Biochemist: How does a nanobody grip a mostly greasy helical surface that has an acidic side chain in it and a basic loop at its edge? Our target is a PABS domain-containing protein from Rotaria.

Target sequence: MPIIKESKEWFQEINQRYVPGQSFALEIDQTLYHKQSKYQDVLVFKSTAHGNVLVLDNRIQCTERDEFAYQEMLAFLPLLAHPNPKRVLIIGGGDGGVLREVIKHPKVEEVVLCEIDQDVIDVSKKYFPEMFKGFLSPKATINIGDGFEYLKIHKNEFDVIITDSSDPEGTS

Starting nanobody: QVQLVESGGGLVQAGGSLRLSCAASGFTVSDYLSAWYRQAPGKEREWVAAIFRGGGFTKYADSVKGRFTISRDNAKNTVYLQMNSLKPEDTAVYYCYVLATDEYWGQGTQVTVSA

In silico complex, binder last:
């Protein structure tokens, strides 16, 4: 066992309700942002090994190092299954990762992203520029609000609906 | 120039197996999402399986889950579809698909499963 000469801070994720008896931890190099939004606690830190990390209500949402695989799968599974995916709604996903992947599909003409928490979009712009790139696409329309309420108003306007919410026990 | 060339189709009895190959040229196949689709006579093309560039995850349509396996050999720049426990309803032309800067399709290979 190596002797650790310097104490480092660690972010530890514990969710006793959904993953009882287990934790996951990442070493913090630098805290970049930590504030309560209207909806949730928003933490961004630079990790020693995973790049910048986005945490919402004490649950890791993504790391710069590993986010691509999740985002690609979430975006493309429904797009591949639909024969002509022209109009896409993303509920949540304010970090921009799913949006970045969806706009790559040549048949996709319009994407609406509904994120309730503007602070998530703001931190993505500042701290996750590779995920944020999709927000700049002419295909994208950003709606700040509840995506399920948006869907009720805009019934039958979308070929594909993707839910990228962070909390399986609540609505978001 | 980008090309996708399927091979390995043919006639097989129900319960049998076939392995389809999709040889890619003009690009590195592991950099992109690859998939297999199929189209039976008189029916719409349907998605069968996908292999994702990020981490090598795979996904399948419900109708083939547990029987088909998509894989990739990066050294040969080739995508495979292993089809086991074949049924007559699997009869179709099978198409290789790659999503790069645009959609790319192979010419198709016929699979016929006799009762």
């Amino acid at each position: 066992m190596p002797i650790i000469k310097e104490s480092k801070e660690w972010f530890q994720e514990i969710n006793q309700r959904y993953v009882p008896g287990q934790s996951f931890a990442l070493e913090i190099d630098q805290t970049l942002y930590h504030k309560q939004s209207k909806y949730q606690d928003v933490l961004v830190f630079k990790s020693t090994a995973h790049g910048n990390v986005l945490v919402l209500d004490n649950r890791i949402q993504c790391t710069e190092r590993d986010e691509f695989a999740y985002q690609e799968m979430l975006a493309f599974l429904p797009l591949l299954a639909h024969p002509n995916p022209k109009r896409v709604l993303i509920i949540g996903g304010g970090d921009g990762g799913v949006l970045r992947e969806v706009i790559k599909h040549p048949k996709v003409e319009e994407v609406v992203l509904c994120e309730i928490d503007q602070d998530v979009i703001d931190v993505s712009k500042k701290y996750f520029p590779e995920m944020f790139k999709g927000f700049l696409s002419p295909k994208a329309t950003i709606n700040i609000g509840d995506g399920f309420e948006y869907l009720k108003i805009h019934k039958n306007e979308f070929d594909v609906i993707i839910t990228d919410s962070s909390d399986p026990e609540g609505t978001s | 120039q980008v090309q996708l060339v399927e091979s390995g189709g043919g006639l097989v009895q129900a319960g049998g197996s076939l392995r389809l190959s999709c040889a890619a040229s003009g690009f590195t196949v592991s950099d992109y999402l690859s998939a297999w689709y199929r189209q039976a006579p008189g029916k719409e093309r349907e998605w069968v399986a996908a292999i994702f560039r990020g981490g090598g995850f795979t996904k399948y349509a419900d109708s083939v889950k547990g029987r088909f396996t998509i894989s990739r050999d990066n050294a040969k720049n080739t995508v495979y579809l292993q089809m086991n426990s074949l049924k007559p309803e699997d009869t179709a032309v099978y198409y290789c698909y790659v999503l790069a800067t645009d959609e790319y399709w192979g010419q198709g290979t016929q699979v016929t499963v006799s009762a």

Structural biologist: Every structure and binding outcome here is computed rather than measured. Numbering runs sequentially along each chain, without an antibody scheme. The target's helices present F68, A69, E72, M73, F76, L77, L80 and A81, and its loop adds H105, P106 and K107. Substitutions are always in the binder, each variant built on the best design so far.

Biochemist: In CDR3, L99 rests against the target's F76, H105 and P106. Is L99H predicted to be a stronger binder than the starting design, or a weaker one?

Structural biologist: A weaker one, with no reliable pose. Histidine is probably too polar to replace leucine against those rings.

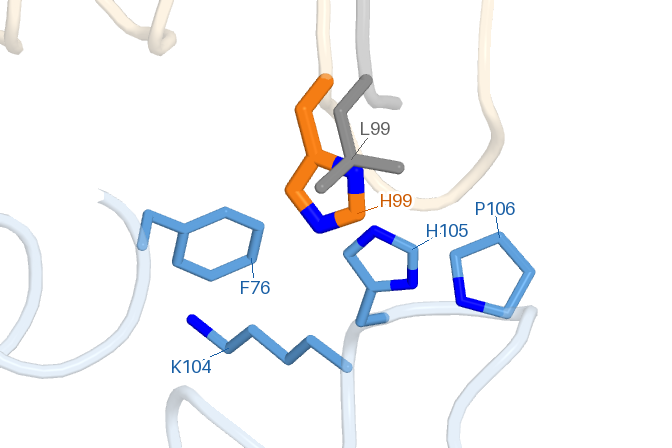
L99H beside target F76, K104, H105 and P106, with the old side chain gray, the new one orange and target residues blue. Dashes in these pictures mark polar contacts in a single prediction; a bond that most other predictions lack is treated as absent in the text.

Biochemist: G54 in CDR2 grazes the target's F68, A69 and E72. Does G54N, together with L99G, push predicted affinity up or down?

Structural biologist: Down, again without a trustworthy pose. Glycine removes the leucine's nonpolar surface, a plausible cause, though the asparagine may contribute. The starting design stays.

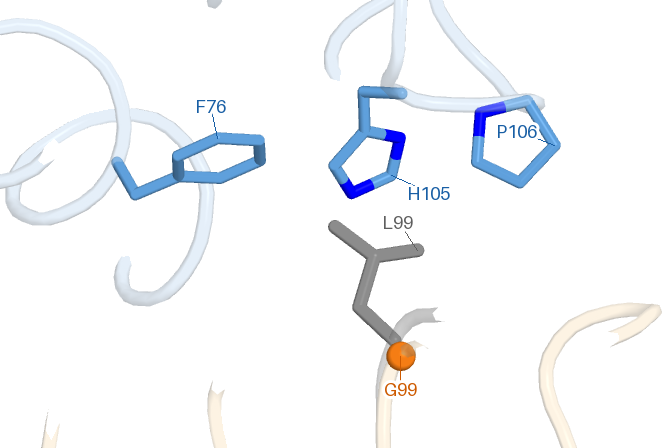
L99G laid onto the earlier design's pose, with target F76, H105 and P106.

Biochemist: L33 in CDR1 touches the target's F76 and L80, and K59 in CDR2 lies against its M73 and L77. Should L33I with K59Q be avoided?

Structural biologist: No, the pair greatly boosts predicted binding, and both carry forward. I33 meets target E72 and F76, while Q59 keeps the lysine's partners. Branching nearer the backbone may suit this spot, but this variant cannot divide the credit.

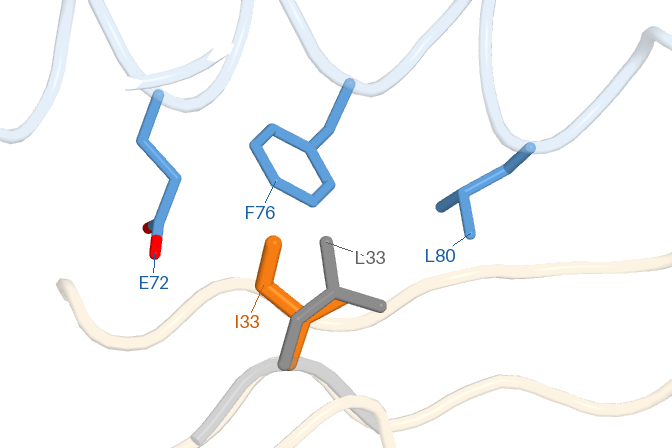
L33I with target E72, F76 and L80.

Biochemist: F57 in CDR2 covers the target's A69, and Y97 in CDR3 its L80. Should F57I with Y97M be expected to bind worse than the best design so far?

Structural biologist: No, it should bind better, so we keep both. I57 still covers A69, while M97 only brushes L80. The binder's F52 gains target F76 and L80, and its G54 backbone hydrogen-bonds to target E72. I suspect CDR2 settles more snugly.

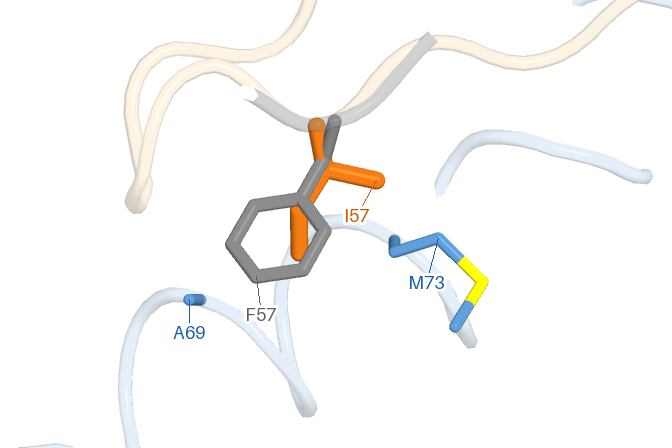
F57I with target A69 and M73.

Biochemist: F52 in CDR2 now spans the target's E72, M73, F76 and L80, and I33 shares E72 and F76. Does I33V with F52Y weaken or strengthen the modelled association?

Structural biologist: It weakens it sharply, leaving no dependable pose. Trimming one side chain and adding a hydroxyl to the other could both disturb the nonpolar center.

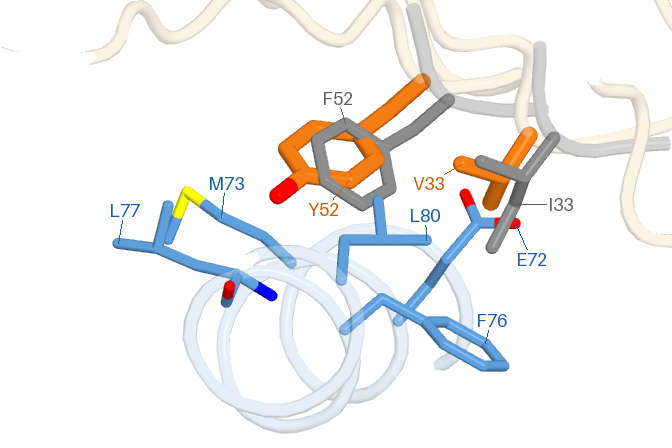
F52Y and I33V with target E72, M73, F76, L77 and L80.

Biochemist: M97 hardly reaches the target's L80. Does restoring tyrosine, M97Y, give a stronger or weaker binder in the predictions?

Structural biologist: Neither; it binds about equivalently, and M97 stays. Tyrosine regains fuller contact with L80 to no evident benefit, which suggests F57I supplied the earlier gain.

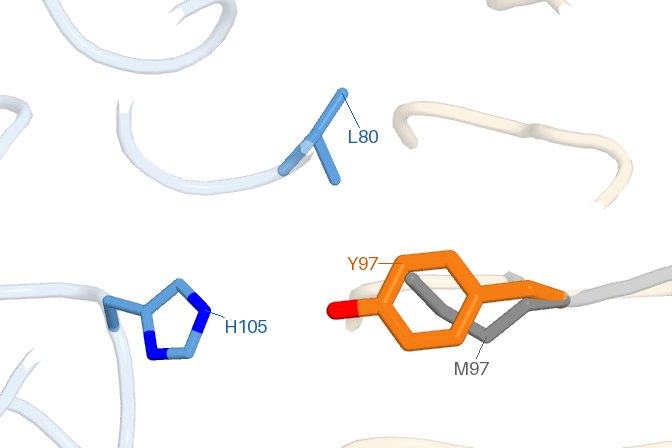
M97Y with target L80 and H105.

Biochemist: With F52 on that central patch and I57 on the target's A69, which way does F52Y plus I57S move computed affinity?

Structural biologist: Down. Y52 keeps the phenylalanine's contacts and adds a hydrogen bond to the backbone of target L77, but S57 leaves A69 and only skims M73. Lost nonpolar cover or the cost of burying a hydroxyl could outweigh the new bond.

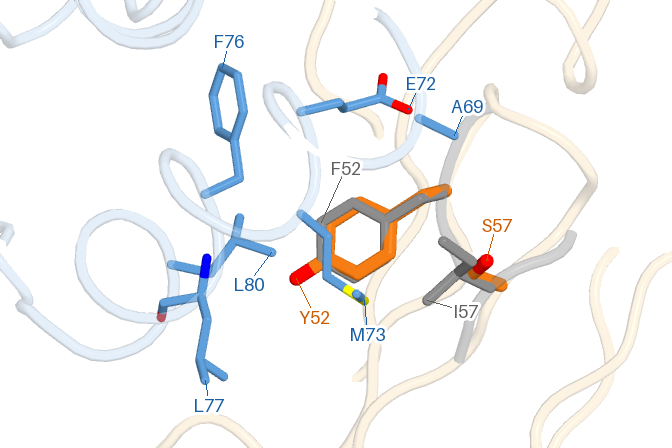
F52Y and I57S with target A69, E72, M73, F76, L77 and L80.

Biochemist: I33 sits against the target's E72 and F76, and Q59 currently against just L77. Should the double reversion, I33L with Q59K, be avoided?

Structural biologist: Yes, predicted binding drops steeply and no convincing pose emerges. At least one of those positions evidently matters. Leucine and isoleucine are equally large, so any effect at 33 would presumably come from shape.

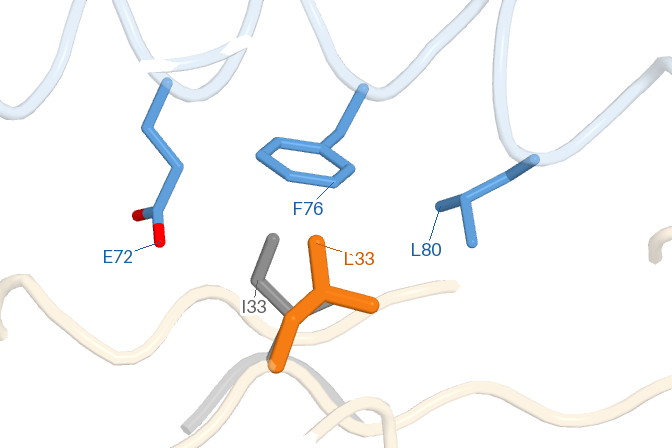
I33L with target E72, F76 and L80.

Biochemist: Take F52 again, on the target's E72, M73, F76 and L80, and T101 in CDR3, which just brushes its P106. Would F52M with T101A be expected to bind worse?

Structural biologist: Yes, worse than the best design so far. M52 holds only E72 and F76, and the binder's G54 loses its hydrogen bond to E72. A101 brushes P106 much as threonine does. A flexible chain probably covers less than the ring, though neither substitution is isolated.

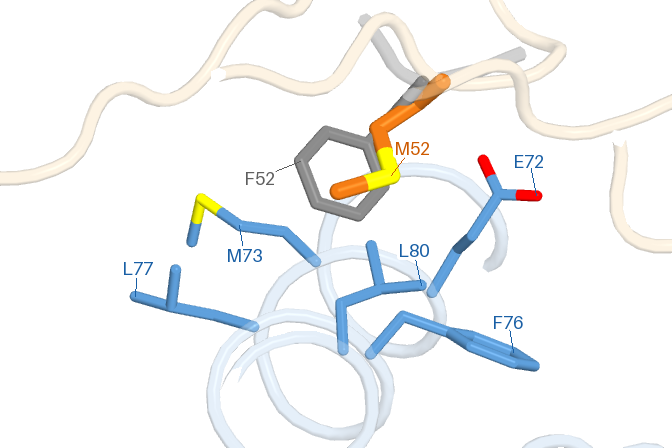
F52M with target E72, M73, F76, L77 and L80.

Biochemist: Q59 leans on the target's L77. Does Q59K alone weaken or strengthen the predicted association?

Structural biologist: It does neither, and Q59 stays. Lysine touches target M73 and L77, so either long side chain seems to serve. That points to position 33 as the main source of both the early gain and the double reversion's loss.

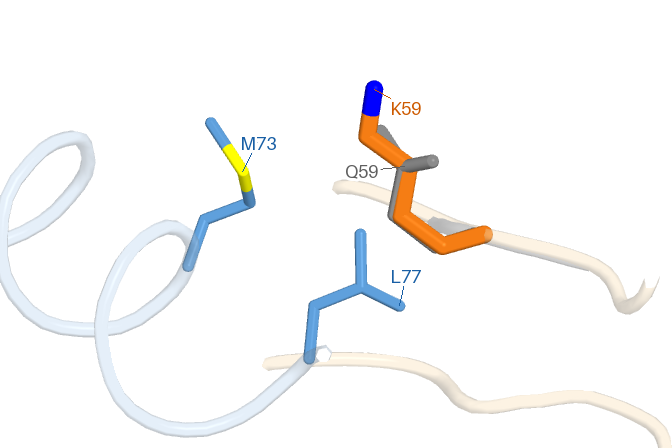
Q59K with target M73 and L77.

Biochemist: G54 bonds to the target's E72 through its backbone, and M97 skims its L80. Is G54F with M97W modelled as a stronger binder or a weaker one?

Structural biologist: A much weaker one, despite added contacts. F54 lies on target F68 and A69, W97 on L80, and the binder's F52 and I57 gain L77 and M73 respectively. But the backbone bond at 54 goes, the binder's W47 leaves L77, and its R53 loses its packing and salt bridge with E72. The added bulk may shift the whole fit, with either ring responsible.

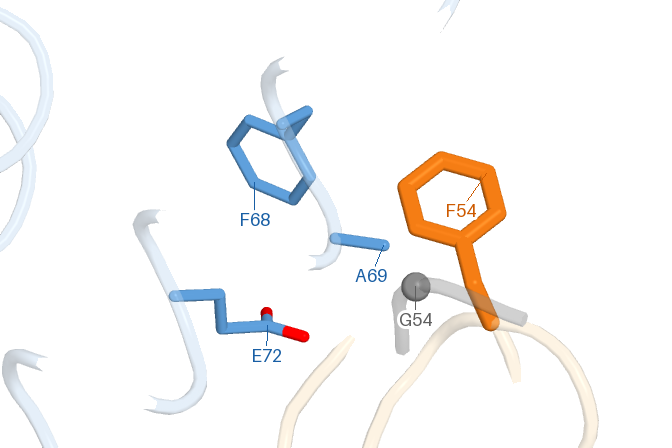
G54F with target F68, A69 and E72.

Biochemist: Back to I33, against the target's E72 and F76. Does I33V by itself send predicted affinity up or down?

Structural biologist: Down. Valine touches the same residues, so the contacts alone don't explain it. With one carbon fewer, it probably fills the space less completely.

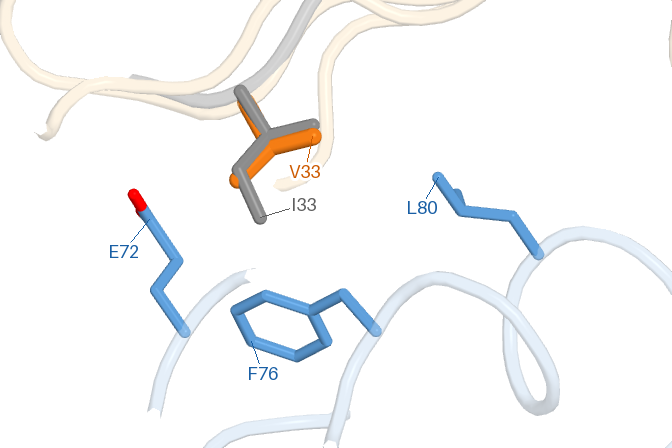
I33V with target E72, F76 and L80.

Biochemist: R53 in CDR2 lies against the target's F68 and E72, holding E72 by both a backbone hydrogen bond and a salt bridge. Should R53T be avoided?

Structural biologist: No, it boosts predicted binding and joins the best design so far. T53 keeps the backbone bond and makes a side-chain hydrogen bond to E72, while the binder's F52 gains target L77. A short hydroxyl side chain may satisfy the carboxylate with less loss of flexibility. In the starting model the arginine also sits near the target's K104, so relief of repulsion could help.

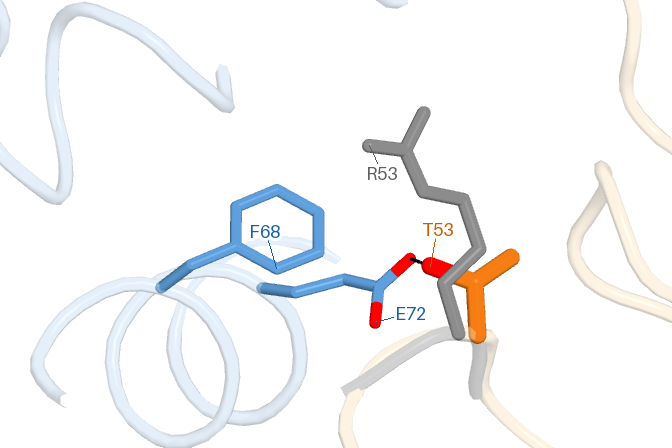
R53T with target F68 and E72.

Biochemist: I33 still contacts the target's E72 and F76. Should I33H be expected to bind worse than this updated design?

Structural biologist: Yes, far worse. Histidine reaches both residues, but the binder's F52 loses target E72 and L77, and T53 loses its backbone bond to E72. A flat, polar ring seems to unsettle the neighboring CDR2.

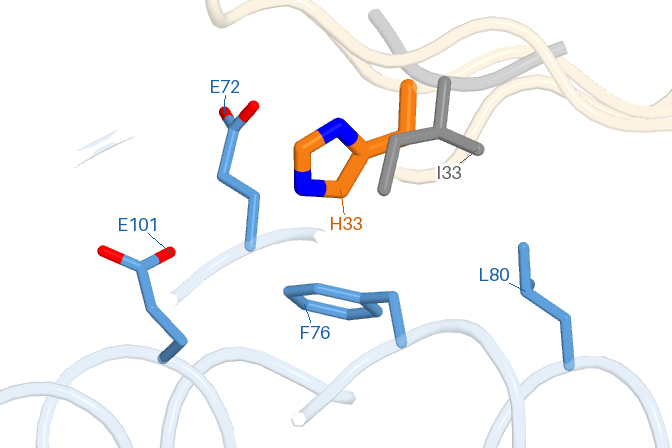
I33H with target E72, F76, L80 and E101.

Biochemist: L99 now rests on the target's F76 and P106, and I33 on its E72 and F76. Does I33T with L99F weaken or strengthen the computed association?

Structural biologist: It weakens it greatly, and the pose is uncertain. Threonine is smaller and more polar than isoleucine, and phenylalanine bulkier than leucine. Either could spoil the fit around F76.

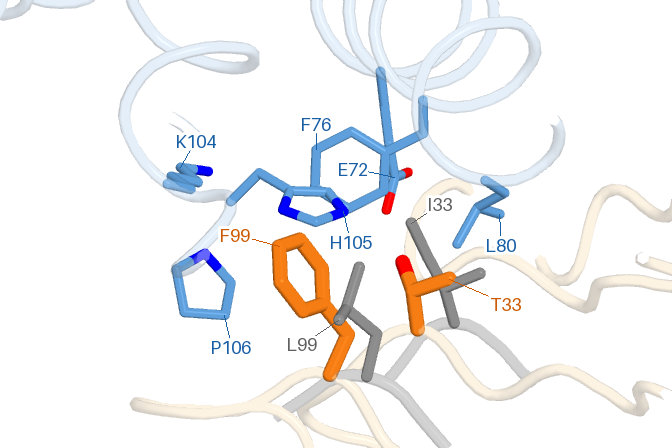
L99F and I33T with target E72, F76, L80, K104, H105 and P106.

Biochemist: T53 hydrogen-bonds to the target's E72, which I33 touches along with F76. Does I33F with T53Y make a stronger or weaker predicted binder?

Structural biologist: A far weaker one, with no credible pose. Rings in place of these compact side chains may crowd E72, but I cannot separate their effects.

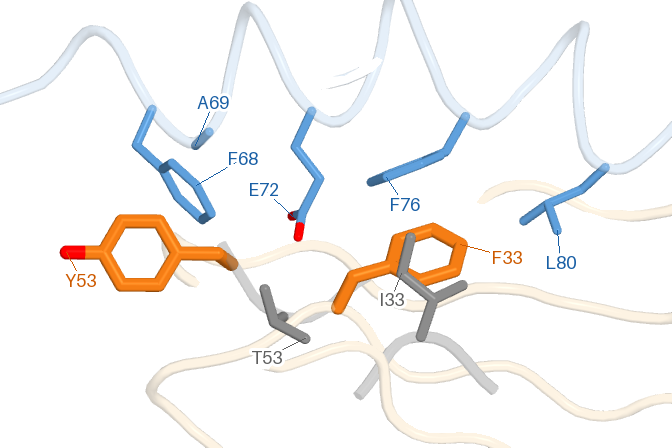
I33F and T53Y with target F68, A69, E72, F76 and L80.

Biochemist: Which design comes out best overall?

Structural biologist: The one carrying L33I, R53T, F57I, K59Q and Y97M. It is predicted to bind far better than the start, with a confidently modelled interface.

Final nanobody: QVQLVESGGGLVQAGGSLRLSCAASGFTVSDYISAWYRQAPGKEREWVAAIFTGGGITQYADSVKGRFTISRDNAKNTVYLQMNSLKPEDTAVYYCMVLATDEYWGQGTQVTVSA

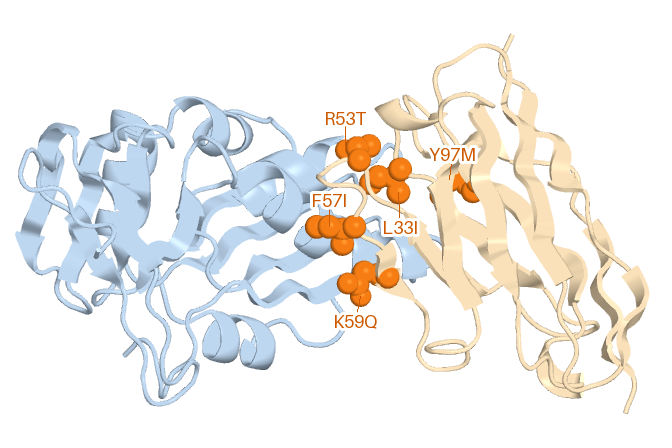
The whole final complex, target pale blue and binder pale orange, with side chains that differ from the start as orange spheres.

Biochemist: What does this target want from a binder?

Structural biologist: The predictions favor closely fitted nonpolar side chains around the target's F76. That means isoleucine at binder position 33, leucine at 99 reaching to P106, and phenylalanine at 52 spreading across E72, M73, F76, L77 and L80. Isoleucine at 57 covers A69. For the target's E72, they favor hydrogen bonds from threonine at 53 and the glycine backbone at 54 over an arginine salt bridge.

The binder's W47 covers target L77, L80 and A81, its Y37 bonds to the L80 backbone, and its E103 pairs with K107, although none of these is varied. Position 59 accepts glutamine or lysine, and 97 methionine or tyrosine.

The predictions argue against shrinking or reshaping I33, and against histidine at 33 or 99. Replacing F52, G54 or L99 in other ways, putting serine at 57, or adding rings at 53 or 97 as bulky as tyrosine and tryptophan respectively also looks unfavorable, though that evidence comes only from paired substitutions. Extra contact appears to help only when it preserves the fit around E72 and F76.